Scientist: Which surface of the target, a putative pre-16S rRNA nuclease from unclassified Candidatus Melainabacteria, does this minibinder cover?

The target sequence, possibly a single domain, is MGSILSIDYGTKRIGLAISDPSRIFAFPCGVIQNKDLNNVLSYISKLVTDREIDLVIVGMPYNMNSDNGLRELKGEMAKTVEVFVKKLKEVIKVSVEIVDERLSSFAAEEKLKERGISLRDSKGFIDQEAARLLLEEFIQKIKET

The starting binder is SPEIERLYRSQLRFLEQQLEYFEQQAPEMPPEAQEIYLEQYEEAIERFYERLEREERRERRGGGGGRRRRRRRRRRR

This is the structural model for those sequences.
Amino acid sequence: MGSILSIDYGTKRIGLAISDPSRIFAFPCGVIQNKDLNNVLSYISKLVTDREIDLVIVGMPYNMNSDNGLRELKGEMAKTVEVFVKKLKEVIKVSVEIVDERLSSFAAEEKLKERGISLRDSKGFIDQEAARLLLEEFIQKIKET
Amino acid sequence: SPEIERLYRSQLRFLEQQLEYFEQQAPEMPPEAQEIYLEQYEEAIERFYERLEREERRERRGGGGGRRRRRRRRRRR
């Protein structure tokens, strides 16, 4: 059983987190400047191999304000994530799952504020923490089944 | 068992890789973020040693498999 890689995809930066091989803990493991999709895909592909990752999860920013009970995609960002996931599946051989991130980014910001970390001074730590919290939630969910 | 040995080697390699990552990133991390990382890393180290001790006892009994272990938390006050 290998590690899980969690991806918090953003237009400017991509946050990365990784689980231990036993899938108990989640750690930050990188930030990528999102300037060139091919460079991003190459970086992630190398990481999947080097860190023995066998599952990748990618956060999807659904609209939380829907009052009709239907999930709504968050416009252009959701489309961008879908394109990214499609391209990623073409270059890596491991499973890629899309997961709901609606609360993880908010929780990351609140947790860092609680510890006194300024959002302006994060230099990508917020992005990594969002990916880590998403991964932590995913790990807890698979333990419950 | 060979599967258990692979898991321990993978866990050790993982812990070494994450320590290297932290050491490379620490100069650029806010102090509070460093503190968060180290807290989580220390907990992972403790759990690794607890699992190692549990599995060594199971090898004496011919056991293996289960991931259940008594949790021991570091005391923080």

Colleague: It covers an exposed stretch from Ile18 to Gly30 of the target, including Phe25 and Phe27, and the largely charged helices beside it. The binder's first two helices make most of the contacts. All structures and binding effects here are computed predictions, not measurements.

Scientist: What does R13N+R47F+R51L do?

Colleague: Predicted binding is much weaker, so the start remains the running best. Binder Asn13 loses the salt bridge to target Glu52, and binder Leu51 loses the hydrogen bond to target Ser22. Binder Phe47 merely covers target Ile24 and Phe25, as arginine did. The polar losses may be responsible.

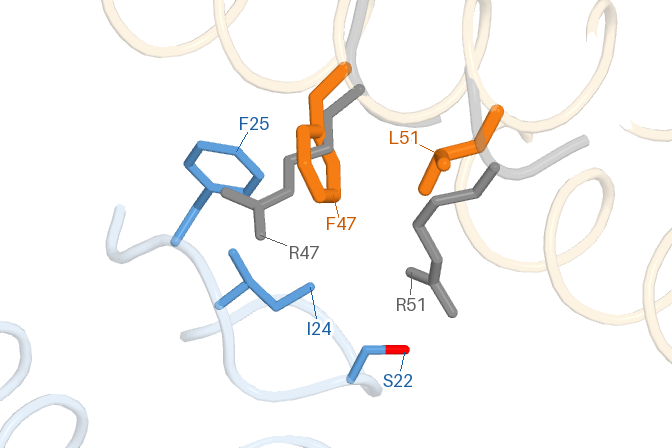
R47F and R51L near target Ser22, Ile24 and Phe25, with old side chains gray, new ones orange and target residues blue. Here and below, any dashes link polar atoms that lie close in one sampled model; the description keeps to bonds found in a majority of the models.

Scientist: And Q40R+R47E?

Colleague: Predicted affinity rises, making this the running best. Binder Gln40 only rested against target Arg132, whereas Arg40 also reaches Phe27 and forms a salt bridge with Glu129. That pairing plausibly outweighs the like charge of Arg132. Binder Glu47 keeps target Phe25 but releases Ile24; neither change is tested alone.

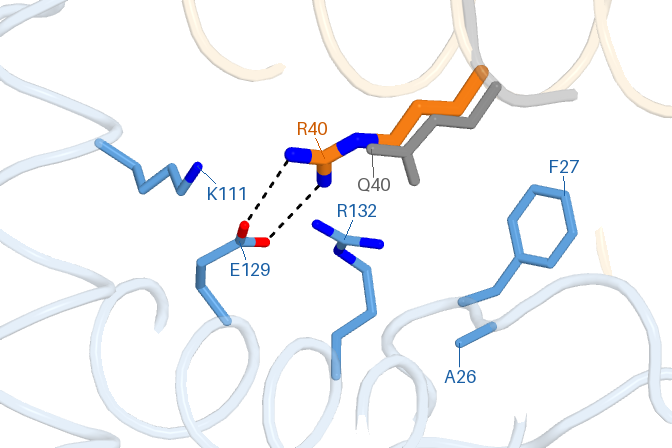
Q40R with target Phe27, Glu129 and Arg132.

Scientist: How does E28P+E43D+E47F fare?

Colleague: The modelled interface deteriorates sharply, and the changes are dropped. Binder Phe47 regains target Ile24, but the shorter Asp43 loses a faint contact with target Phe25. The binder shifts, breaking its Arg13 bridge to target Glu52. Binder position 28 has no steady contact before or after, though proline could disturb the first helix.

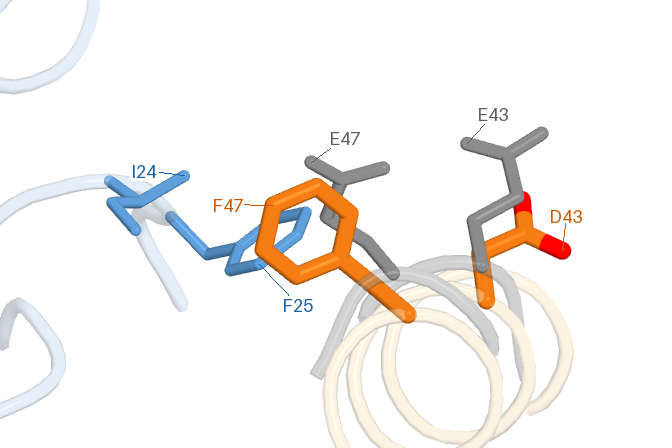
E47F and E43D beside target Ile24 and Phe25.

Scientist: What about I36V+A44R?

Colleague: Predicted binding is weaker, so neither stays. In the second helix, binder Val36 still meets target Arg115, while Arg44 keeps alanine's contacts with target Phe25 and Phe27 and adds a salt bridge to Asp20. The contacts don't explain the decline, although a long, charged residue may fit poorly against those rings.

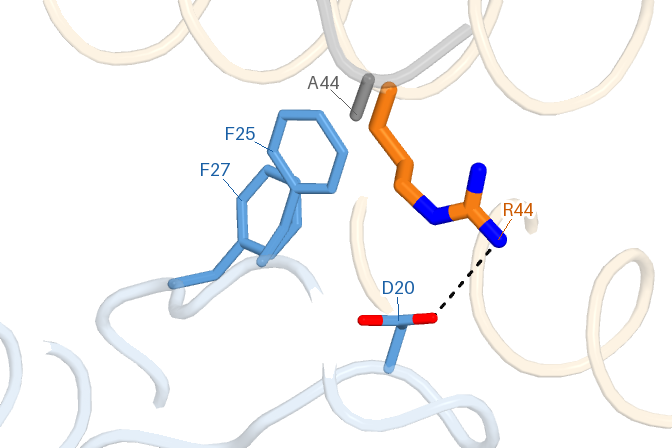
A44R with target Asp20, Phe25 and Phe27.

Scientist: What comes of S10R+L15F+E42D?

Colleague: The modelled interface improves, giving a new running best. In the first helix, binder Arg10 retains serine's contact with target Pro21 and reaches the Met1 backbone with a hydrogen bond. Binder Phe15 lies against target Phe25, where leucine had no steady partner. Longer reach and aromatic packing could both help. Binder position 42 stays clear of the target.

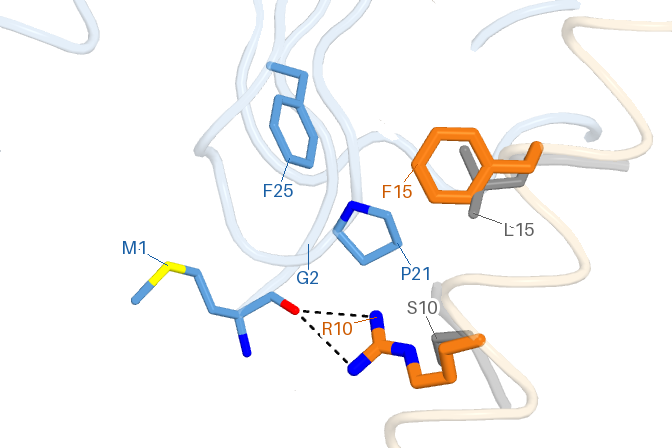
S10R and L15F near target Met1, Pro21 and Phe25.

Scientist: Where does R10M+Q11P+E28G+R51H lead?

Colleague: Predicted affinity falls, and the set is discarded. Binder Met10 loses the hydrogen bond to target Met1, and Pro11 the one to target Asp20. Binder Gly28 gives up a salt bridge that glutamate makes with target Lys123 in the running best, and His51 leaves target Ile24. Proline and glycine may also destabilize the helix.

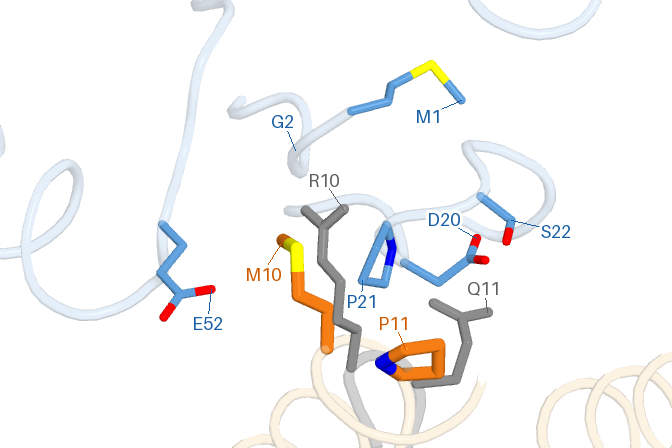
R10M and Q11P near target Met1, Asp20, Pro21 and Glu52.

Scientist: Suppose the changes are Q18Y+Y21H+R40Q?

Colleague: Predicted binding is far weaker, leaving the running best in place. Binder Tyr18 keeps target Phe27 and the Pro28 backbone but loses glutamine's hydrogen bond to target Arg51. Binder His21 touches only target Cys29, probably being too short for tyrosine's hydrogen bonds to Gln128 and the Gly30 backbone. Binder Gln40 also forfeits the bridge to target Glu129.

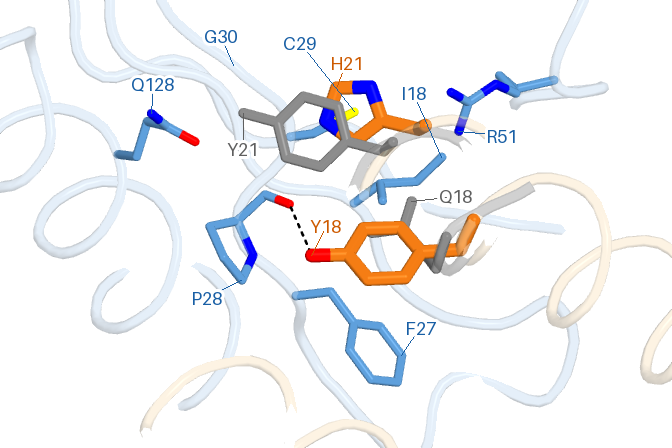
Y21H and Q18Y with target Phe27, Pro28, Gly30, Arg51 and Gln128.

Scientist: And the round with Y21K+P30L+R75F?

Colleague: The modelled interface deteriorates, so nothing is kept. Binder Lys21 hydrogen-bonds to the backbone of target Cys29 but abandons Pro28, Gly30 and Gln128; a flexible chain seems a poor substitute for tyrosine's ring and hydroxyl. In the binder's loop, Leu30 touches target Ser122 where proline touched Phe125. Binder position 75 remains off the interface.

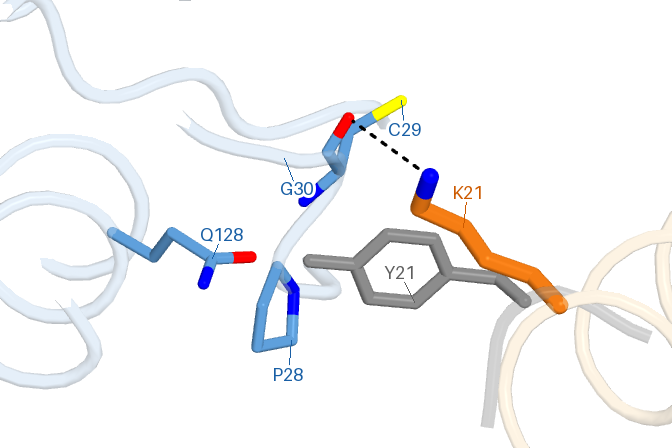
Y21K beside target Pro28, Cys29, Gly30 and Gln128.

Scientist: What happens with F14K+F15S+Y21Q+A44Y?

Colleague: Predicted affinity falls steeply, and the set is rejected. The binder has no reliable placement, so its new contacts are unknown. It loses Phe14, which covered target Ile18 through Pro21 and Phe27, along with the rings at 15 and 21. Binder Tyr44 also adds bulk where alanine met target Phe25 and Phe27. Stripping out that much aromatic packing is a likely cause.

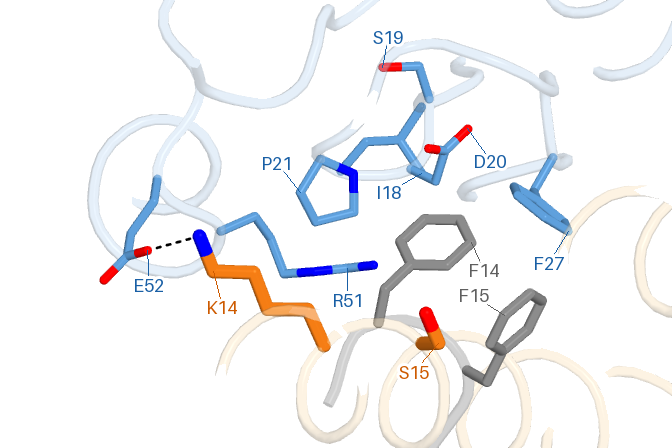
F14K and F15S near target Ile18, Asp20, Pro21 and Phe27.

Scientist: How about L7V+P30L+I45L+R67L?

Colleague: Predicted binding is stronger, and this becomes the running best. Binder Leu30 trades proline's contact with target Phe125 for Asp121, while binder Ala33 settles onto Phe125 and Gln11 regains a hydrogen bond to target Ser22. Binder Val7 only grazes Ser22, as leucine did, and positions 45 and 67 have no steady partner. P30L also appeared in a losing set, so the source of the gain is unclear.

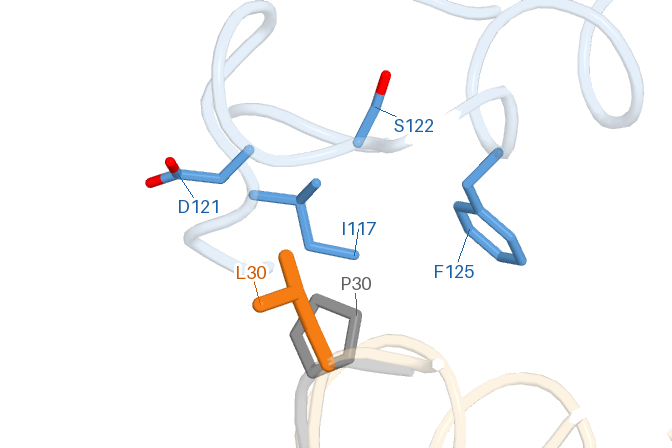
P30L near target Ile117, Asp121, Ser122 and Phe125.

Scientist: What if R40Q+E47R is applied to that design?

Colleague: Predicted affinity falls, so both reversions are dropped. Binder Gln40 hydrogen-bonds to target Glu129 in place of arginine's salt bridge, while position 47 touches target Phe25 either way. Binder Gln11 also loses its hydrogen bonds to target Ser22. The result fits a preference for positive charge opposite Glu129, without isolating it.

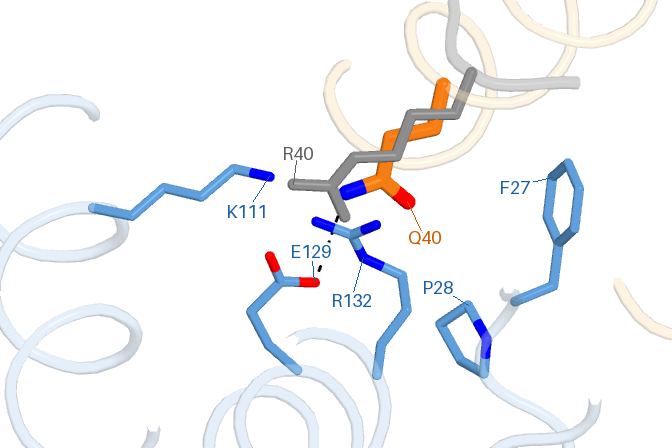
R40Q with target Glu129 and Arg132.

Scientist: What is the outcome of F15Y+L30M+Y37E+E47K?

Colleague: The modelled interface deteriorates, and the running best stands. Binder Glu37 keeps target Pro28 but loses tyrosine's packing on Phe27 and puts a negative charge near Glu129, probably causing repulsion. Binder Tyr15 switches from target Phe25 to Phe27, Met30 lets go of target Asp121, and Lys47 stays on Phe25.

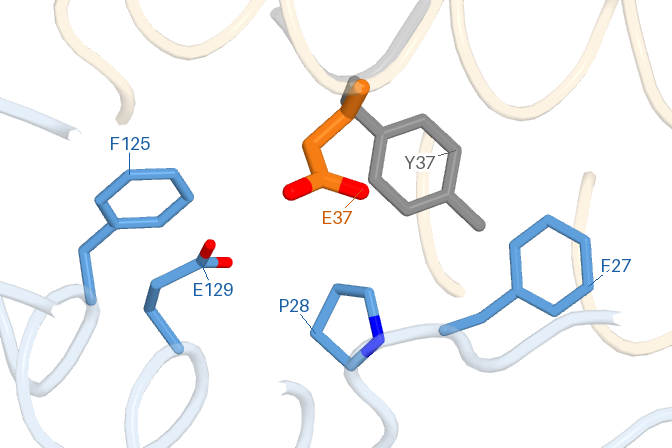
Y37E near target Phe27, Pro28 and Glu129.

Scientist: And Y37L+E47D?

Colleague: Predicted binding is weaker, so these are set aside. Binder Leu37 holds target Pro28 and picks up Phe125, but misses Phe27. Binder Asp47 touches target Phe25 as glutamate did. This suggests that hydrophobicity alone cannot replace tyrosine's flat ring.

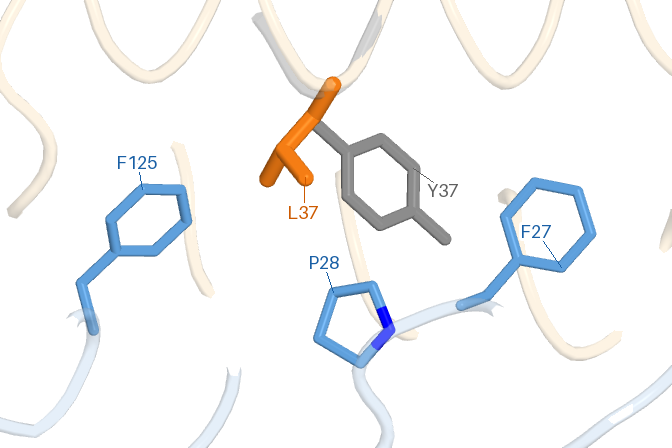
Y37L with target Phe27, Pro28 and Phe125.

Scientist: How does Y37W+R40Q compare?

Colleague: Predicted affinity falls, and neither is retained. Binder Trp37 meets target Pro28 but not Phe27, so the ring's shape may matter as well as its aromatic character. Binder Gln40 again reduces the bridge with target Glu129 to a hydrogen bond, which could share the blame.

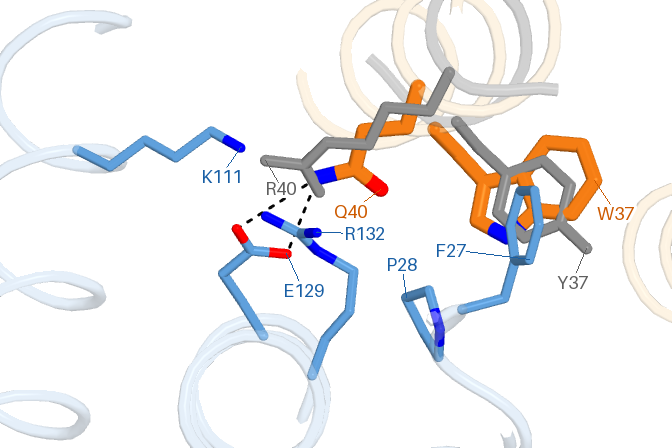
R40Q and Y37W near target Phe27, Pro28, Glu129 and Arg132.

Scientist: What does F14I+Y21F bring?

Colleague: Predicted binding is much weaker, and the pair is discarded. Binder Ile14 keeps target Asp20, Pro21 and Phe27 but no longer covers Ile18 and Ser19. Binder Phe21 still lies on target Cys29 and Gly30, yet lacks the hydroxyl that bonded to Gln128 and the Gly30 backbone. Both substitutions look conservative, but each removes specific contacts that may be important.

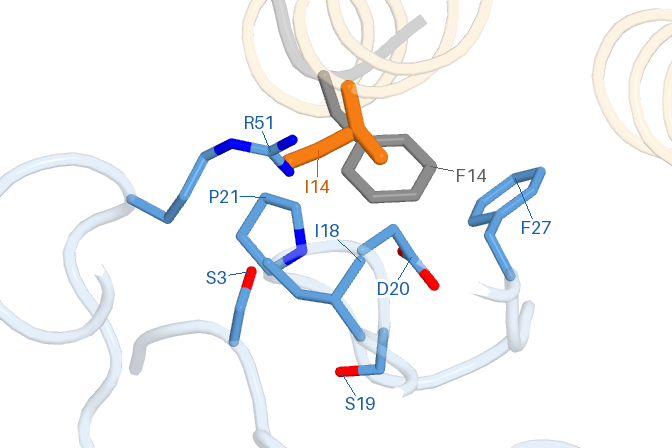
F14I with target Ile18, Ser19, Asp20, Pro21 and Phe27.

Scientist: What follows from R10A+Q11N+E32R+I36L?

Colleague: The modelled interface deteriorates greatly, so the running best is unchanged. Binder Ala10 loses arginine's links to target Met1 and Glu52, and the shorter Asn11 bonds to target Ser22 but not Asp20. Binder Arg32 leaves target Ile117 and Leu36 leaves Phe125; both only brush Arg115. The binder shifts and its Arg40 bridge to target Glu129 breaks, perhaps because both helices lose their footing.

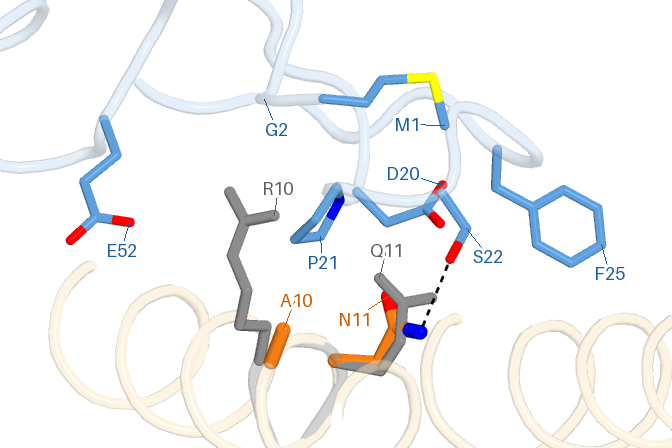
Q11N and R10A near target Met1, Asp20, Ser22 and Glu52.

Scientist: And with A33V+R40N?

Colleague: Predicted affinity falls, and both are dropped. Binder Val33 contacts target Phe125 just as alanine did. Binder Asn40, short and neutral, loses the bridge to target Glu129 and only skims Phe27 and Arg132, again suggesting that this position benefits from length and charge. Binder Arg13 also loses its bridge to target Glu52.

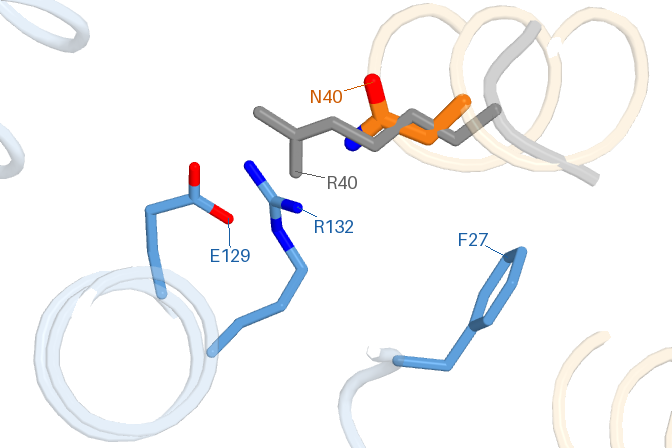
R40N with target Phe27, Glu129 and Arg132.

Scientist: What about I36L+Y37R+Y41I?

Colleague: Predicted binding is weaker, so the set is not adopted. Binder Leu36 keeps target Arg115 but loses Phe125, and Ile41 still meets target Phe27. Binder Arg37 retains only target Pro28. Every replacement for binder Tyr37 loses Phe27, a plausible common weakness, although each comes with other changes.

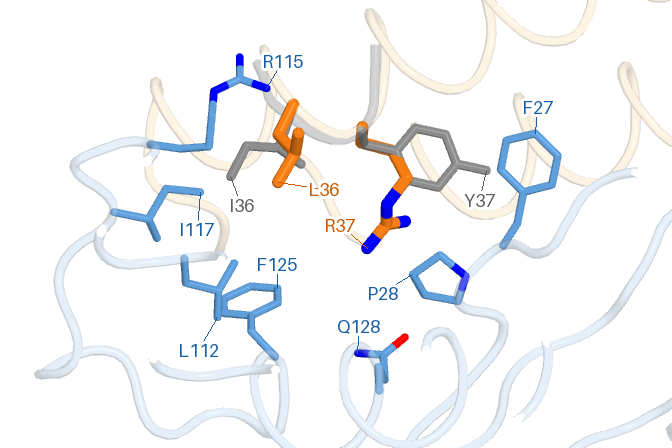
I36L and Y37R near target Phe27, Pro28, Arg115 and Phe125.

Scientist: Which design is best overall?

Colleague: The one combining Q40R+R47E, S10R+L15F+E42D and L7V+P30L+I45L+R67L. Its predicted binding is far stronger than the start's, and its interface is modelled with confidence.

Its sequence is SPEIERVYRRQLRFFEQQLEYFEQQAPEMLPEAQEIYLERYDEALEEFYERLEREERRERRGGGGGLRRRRRRRRRR

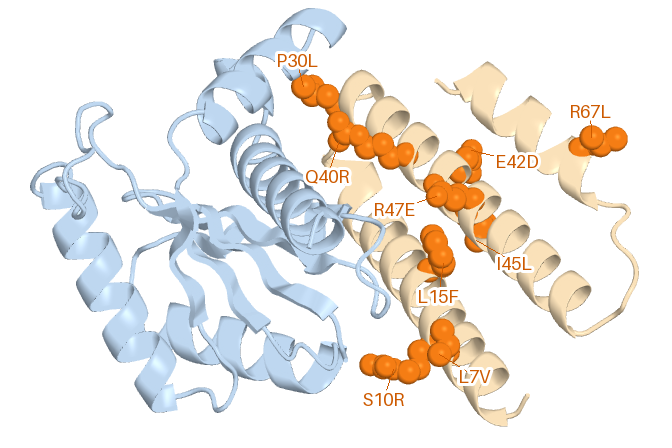
The whole final complex, with the target pale blue, the binder pale orange and side chains that differ from the start as orange spheres.

Scientist: So what does this target want from a binder?

Colleague: The predictions favor an aromatic core around target Phe25 and Phe27, supplied by binder Phe14, Phe15, Tyr37 and Tyr41, with a small Ala44 alongside. They favor tyrosine at binder position 21, its hydroxyl reaching target Gly30 and Gln128, and binder Ala33 and Ile36 against target Phe125.

Around that core, they favor long polar side chains. Binder Arg10 and Arg13 pair with target Glu52, and binder Arg40 with target Glu129. Binder Gln11 bonds to target Asp20 and Ser22, while Gln17 and Gln18 hold target Arg51.

Since the changes come in groups, individual preferences remain inferences. The predictions argue against replacing the core rings, shortening those polar side chains, placing an acid near target Glu129, or putting proline into the binder's first helix.